Side-chain variants of a minibinder against an HTH-type transcriptional regulator

The target is a bacterial HTH-type transcriptional regulator.

Target sequence: MTPSIKQEFIQDFGEAYQLFGLPKLMGRIVGLMLYVKEPVSLDEITNQLNVSKGPVSQIIRRLRDHNLIKRIWVPGDRKDYYQPEAEIFGNAFRNHVGLMKRNLELAQKYQKELKTNSSTENAEFKERIGEMYQFYKLMLEYFDKFLLDWQQKKS

Starting minibinder sequence: SVTFADVFRTLFEMLQGEAMTTEGTKRLLSRSEKQQEELKNSDNEFLKLLVEFFIEFFRKILESRQ

The predicted pose of the binder on its target:
């Protein structure tokens, strides 16, 4: 059976999140919200994705905390609705850049510590830490440029 | 067609160190160049810019290793 484009998109987004060590359901929820143009309620999410309300509610809270989605309150309607933030892709990217900054800081820490250690036993480790530092430093420079270019392209 | 998952897989592989070797970087560059061609007529400006950025990054890495 051939899945619909909607089903493929939702599954692909779930798998992408799983690759980053994030919950597959979180990616499926984001994928759903990107596919449909209208805000969605918790009930709509649970029904469309065939999942229980508890996990969905917890993931919605996380998505809001990371500035990926926002709550929409509709007057006269008791349900809460959710939709993507306008900056969802930039914000998602910034969240991952934070992990790269931690890796750069880790490399800097051990670069300093290895300068005071004269053991030849550390030679290969020193070289690997140096490469780690240079790699993440360059990567972060390019990712900062990417975020600036994306911001300018949107405005 | 090139999906978000396809492009973000490159980011994941970079985080796993695949771009720390010349052969890994060449493979990722080739993949990104193919994705750029497939995205040429896409409306997804985020993916187009991200793939362009991967290509620039990988080319810079390869230049630095000469």
């Amino acid at each position: 059976m051939t899945p619909s484009i909607k089903q493929e998109f939702i599954q692909d987004f779930g798998e992408a999140y799983q690759l980053f060590g994030l919950p597959k359901l979180m990616g499926r929820i984001v994928g759903l919200m990107l596919y449909v143009k209208e805000p969605v309620s918790l009930d709509e999410i649970t029904n469309q994705l065939n999942v229980s309300k508890g996990p969905v509610s917890q993931i919605i809270r996380r998505l809001r905390d990371h500035n990926l989605i926002k709550r929409i309150w509709v007057p006269g309607d008791r349900k809460d609705y959710y939709q993507p933030e306008a900056e969802i892709f930039g914000n998602a990217f910034r969240n991952h850049v934070g992990l790269m900054k931690r890796n750069l800081e880790l490399a800097q820490k051990y670069q300093k510590e290895l300068k005071t250690n004269s053991s030849t036993e550390n030679a290969e480790f020193k070289e690997r830490i140096g490469e780690m530092y240079q790699f993440y430093k360059l990567m972060l420079e390019y990712f900062d440029k990417f975020l600036l270019d994306w911001q300018q392209k949107k405005s | 067609s090139v999906t978000f998952a396809d492009v973000f897989r490159t980011l994941f592989e970079m985080l796993q160190g695949e771009a720390m070797t010349t052969e890994g970087t060449k493979r990722l560059l080739s993949r990104s160049e193919k994705q750029q061609e497939e995205l040429k007529n896409s409306d997804n400006e985020f993916l187009k810019l991200l793939v362009e950025f991967f290509i620039e990054f990988f080319r810079k890495i390869l230049e630095s290793r000469q």

All structures and binding effects described here are computed predictions, not measurements.

The first candidate carries F57I in the binder's third helix, where Phe57 rests against target Phe135, Leu138, Met139 and Tyr142. The mutation is predicted to weaken binding, so the starting design remains the template, the best design so far. The variant cannot be placed reliably on the target, but isoleucine may be too small to replace the ring.

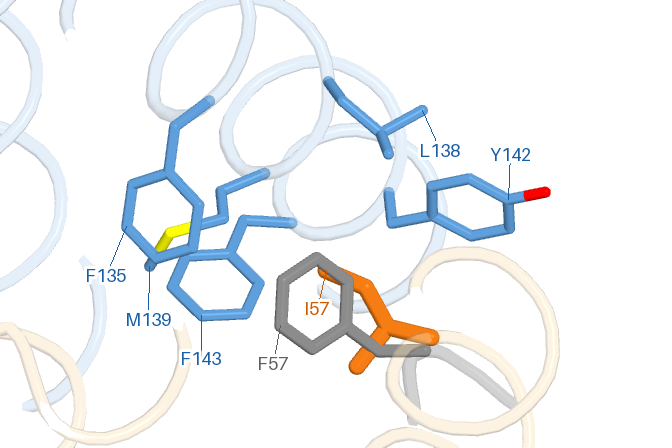
F57I beside target Phe135, Leu138, Met139, Tyr142 and Phe143, with the old side chain gray, the new one orange and target residues blue. These views use one predicted model apiece and draw its polar contacts as dashes; the discussion ignores those that don't recur across predictions.

In the binder's first helix, F4L replaces a ring that touches target Phe9, Phe13 and Phe89. Predicted binding is reduced, and Phe4 stays. The modelled complex is too uncertain to assign contacts to Leu4, though this cluster of phenylalanines plausibly prefers an aromatic partner.

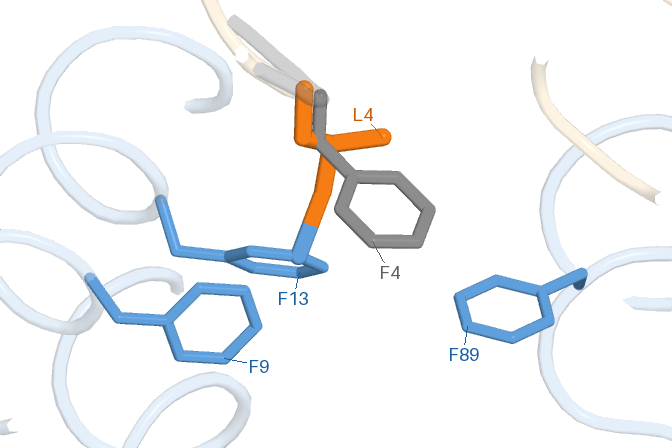
F4L with target Phe9, Phe13 and Phe89.

F53M alters a third-helix residue lying against target Tyr142, Phe143, Lys145 and Phe146. The result is a predicted gain, and this candidate becomes the template. Met53 gives up Lys145 but keeps the aromatic neighbors, suggesting that a flexible chain fits among them better than a rigid ring.

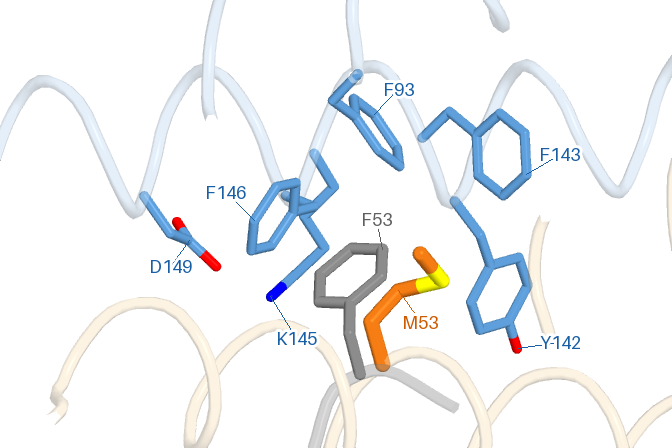
F53M near target Tyr142, Phe143, Lys145 and Phe146.

Leu15, in the binder's first helix, contacts target Met100. With L15M, predicted binding is improved, and the mutation is kept. Met15 reaches target Phe20, Val97 and Phe143 as well as Met100, and its backbone hydrogen-bonds to target Tyr136. The backbones of binder Phe4 and Ala5 also gain hydrogen bonds to target Asp12. The longer, unbranched side chain may help the whole helix settle into place.

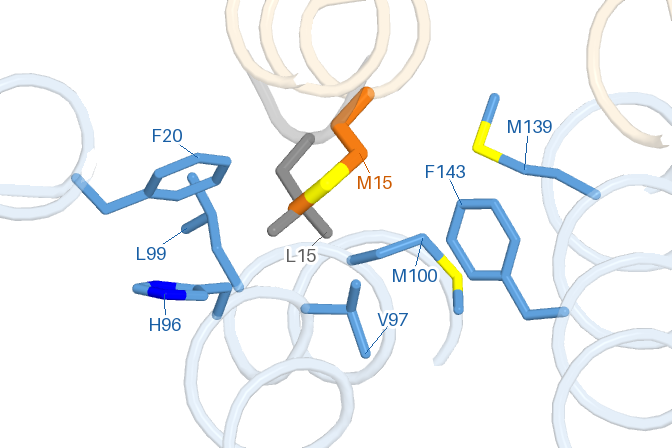
L15M among target Phe20, Val97, Met100 and Phe143.

One turn away, L11F changes a leucine that meets target Phe20, Phe93 and Phe143. This is a predicted loss, so the template keeps Leu11. Phe11 retains those neighbors and adds target His96, but the backbone hydrogen bonds of binder Phe4, Ala5 and Met15 disappear. The bulkier ring probably nudges the helix out of position.

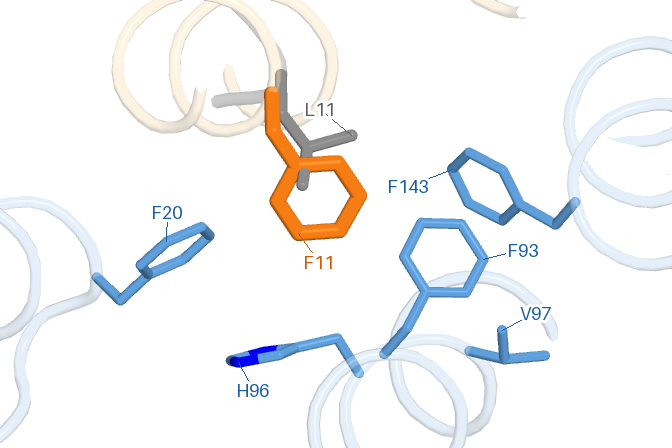
L11F with target Phe20, Phe93, His96 and Phe143.

M53F returns phenylalanine to the site where binder Met53 touches target Tyr142, Phe143 and Phe146. It is predicted to weaken binding, and Met53 is retained. Of these partners the ring keeps only Phe146, and the binder's backbone hydrogen bonds to target Asp12 are lost. Both directions of the exchange thus point to a better fit for the flexible side chain.

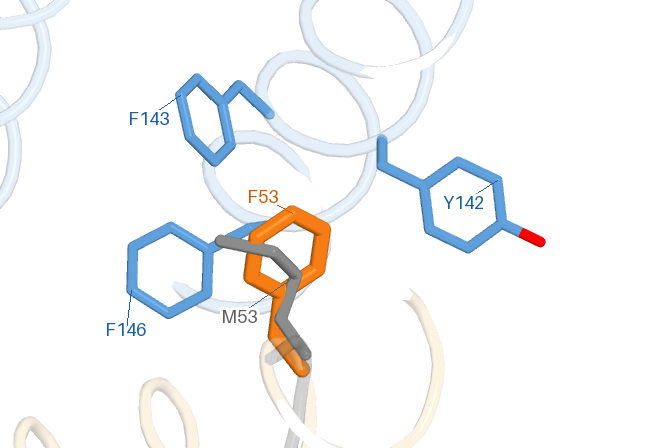
M53F with target Tyr142, Phe143 and Phe146.

Toward the end of the third helix, I61F replaces an isoleucine contacting target Phe135 and Leu138. Predicted binding is essentially unchanged, and the template stands. Phe61 has the same partners, so its extra bulk seems to add little, despite new contacts elsewhere.

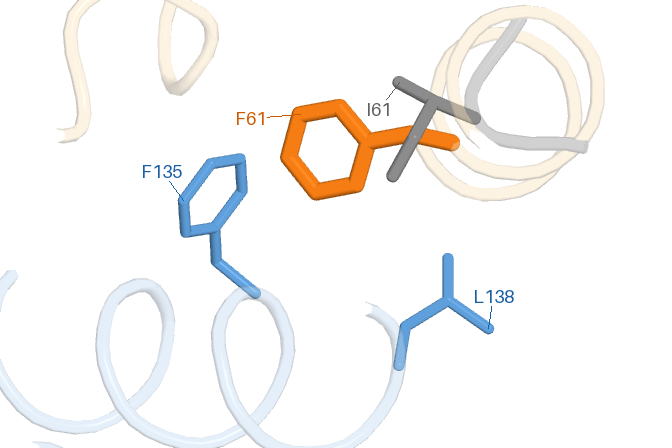
I61F beside target Phe135 and Leu138.

F4W enlarges binder Phe4, which now touches target Phe9, Asp12, Phe13 and Phe89. There is no clear predicted gain or loss, and Phe4 remains. Trp4 loses Phe9 but preserves the contacts with Phe13 and Phe89 and the backbone hydrogen bond to Asp12. Another aromatic ring can apparently do the same job.

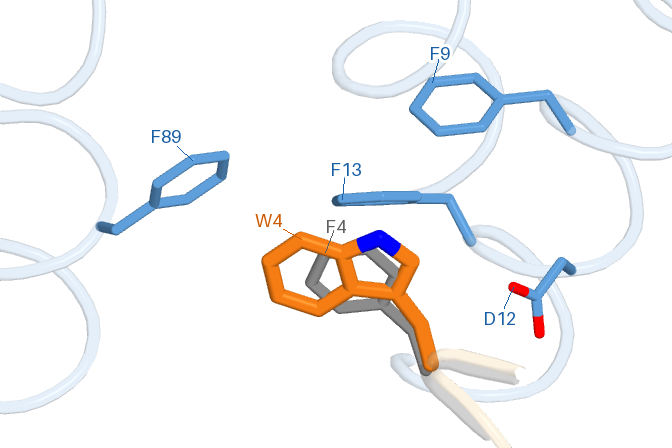
F4W with target Phe9, Asp12, Phe13 and Phe89.

F12K puts a charged residue in the first helix, where binder Phe12 lies against target Leu19 and Phe20. The mutation is predicted to strengthen binding and joins the template. Lys12 keeps both contacts and hydrogen-bonds to the backbone of Leu19, while binder Ala5 now meets target Ala16. Lysine likely suits this site because its hydrocarbon stem maintains the packing while its amino group supplies a polar bond.

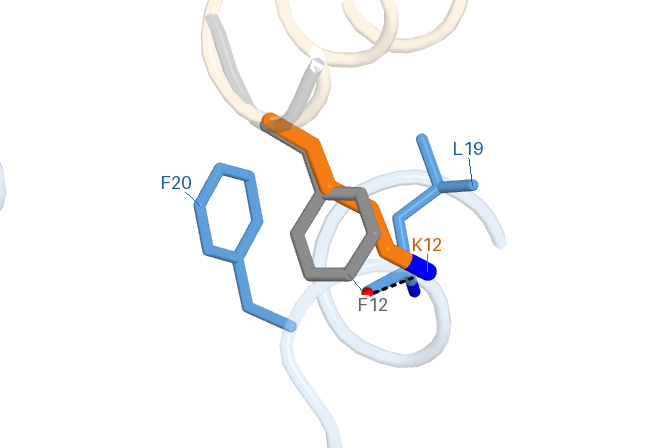
F12K beside target Leu19 and Phe20.

In this template, binder Phe4 contacts target Asp12, Phe13 and Phe89. The candidate F4I shows reduced predicted binding and is set aside. Ile4 touches target Phe9, Asp12 and Phe13 but misses Phe89, and binder residues 4 and 5 lose their backbone hydrogen bonds to Asp12. Together with the leucine and tryptophan variants, this suggests that the site needs the reach or flat face of a ring.

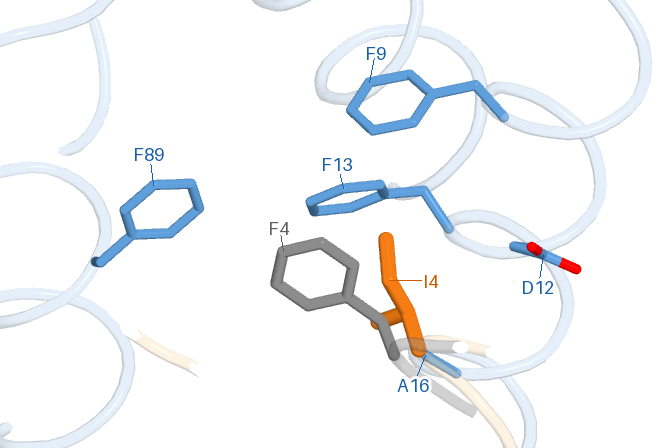
F4I near target Phe9, Asp12, Phe13 and Phe89.

F8M exchanges a first-helix ring whose only partner is target Phe20. A predicted gain follows, and the candidate becomes the template. Met8 touches target Ala16 as well as Phe20, and binder Phe4 also reaches Ala16. A slimmer side chain may let the two helices sit closer together.

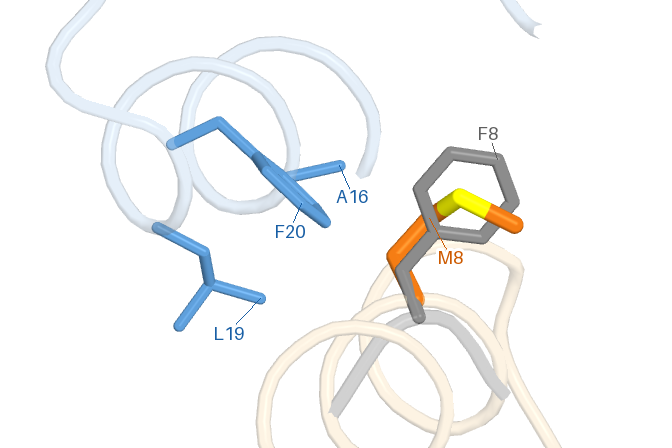
F8M with target Ala16, Leu19 and Phe20.

F57N introduces a small polar residue where binder Phe57 spans target Phe135, Leu138, Met139 and Tyr142. The predicted loss is large, and Phe57 stays. Asn57 reaches only Tyr142, which in turn loses contact with binder Met53, Glu56 and Lys60. Since isoleucine also falls short here, this hydrophobic patch probably needs a side chain that is both large and nonpolar.

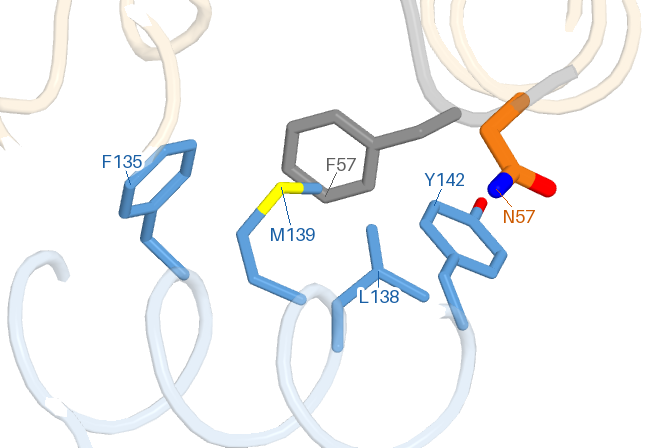
F57N with target Phe135, Leu138, Met139 and Tyr142.

Earlier in the third helix, L49M changes a leucine bordering target Phe146, Asp149, Trp150 and Lys153. Predicted binding stays about level, so Leu49 is kept. Met49 meets the same residues, which suggests that methionine offers little where leucine already fits.

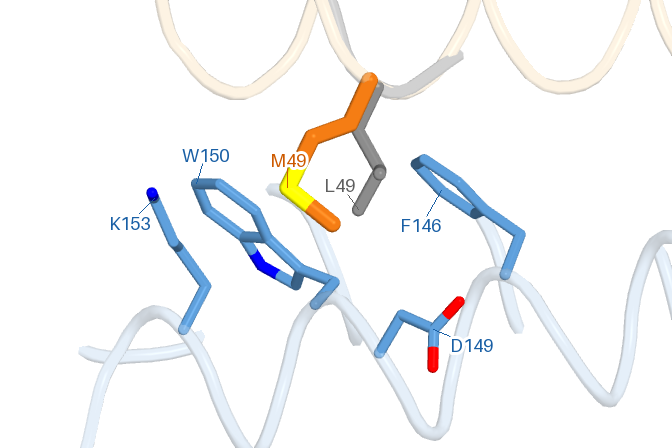
L49M among target Phe146, Asp149, Trp150 and Lys153.

T3N lies in the loop before the first helix, where binder Thr3 touches and hydrogen-bonds to target Asp12. The mutation is predicted to be roughly neutral and is not carried forward. Asn3 makes both interactions too, so either small polar residue appears to serve.

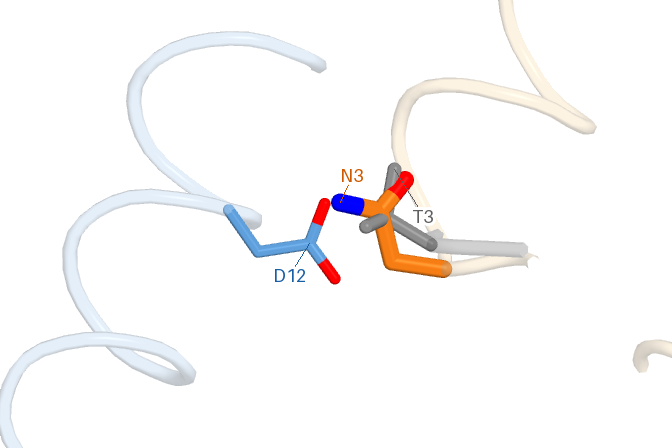
T3N beside target Asp12.

I61V shortens the binder isoleucine next to target Phe135 and Leu138. Predicted binding changes little, and the template keeps Ile61. Val61 only grazes those residues. With larger and smaller side chains both tolerated, this position probably contributes little.

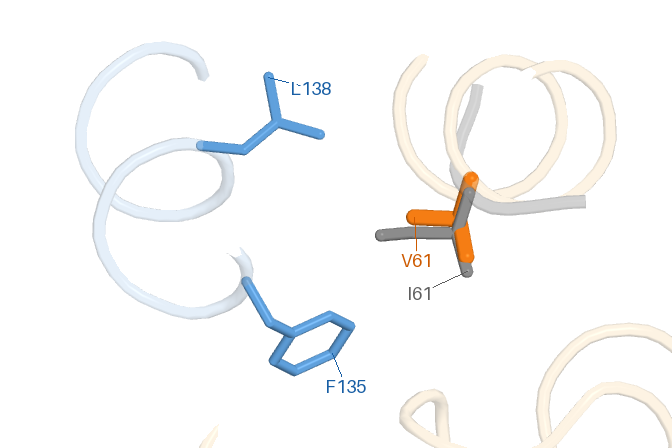
I61V with target Phe135 and Leu138.

F46E places an acid near the start of the third helix, where binder Phe46 contacts target Phe89, Phe146 and Trp150. Predicted binding is about the same, and Phe46 is retained. Glu46 still touches Phe89 and Trp150 but not Phe146, and binder Phe4 loses Phe89. The contacts do not explain why so drastic a change is tolerated.

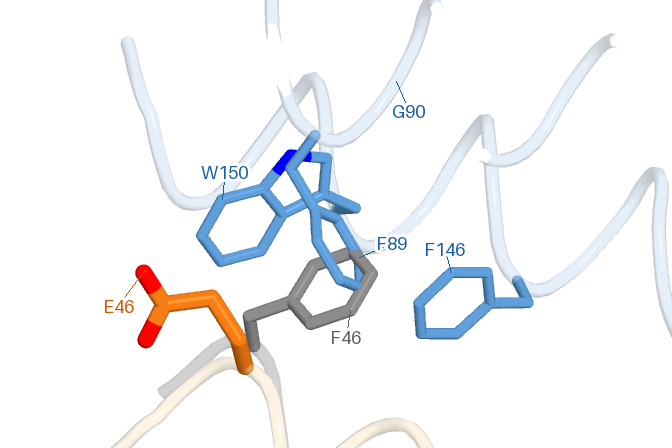
F46E near target Phe89, Gly90, Phe146 and Trp150.

The best design combines F8M, F12K, L15M and F53M. Its interface is modelled with confidence, and its predicted binding is greatly improved over that of the starting design.

Final sequence: SVTFADVMRTLKEMMQGEAMTTEGTKRLLSRSEKQQEELKNSDNEFLKLLVEMFIEFFRKILESRQ

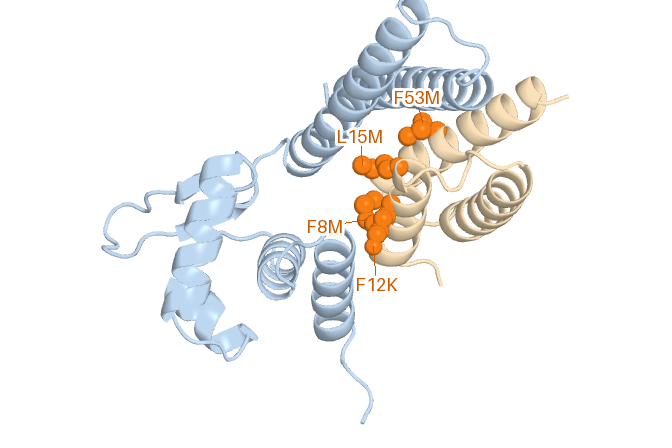
The final complex, with the target pale blue, the binder pale orange and the side chains changed by F8M, F12K, L15M and F53M as orange spheres.

The predictions favor a binder that lays its first and third helices across the target's largely aromatic, hydrophobic surface. Two binder positions call for rings: phenylalanine or tryptophan at 4, against target Phe13 and Phe89, and phenylalanine at 57, over target Phe135, Leu138, Met139 and Tyr142. Flexible methionine is preferred at binder positions 8, 15 and 53, and leucine at 11. Lysine is favored at 12, where it bonds to the backbone of target Leu19, and the modelled hydrogen bonds to target Asp12 and Tyr136 appear worth preserving. Binder positions 3, 46, 49 and 61 tolerate the mutations tried. The changes to avoid, on these predictions, are branched aliphatic residues at 4, smaller or polar residues at 57, and phenylalanine at 8, 11, 12 or 53.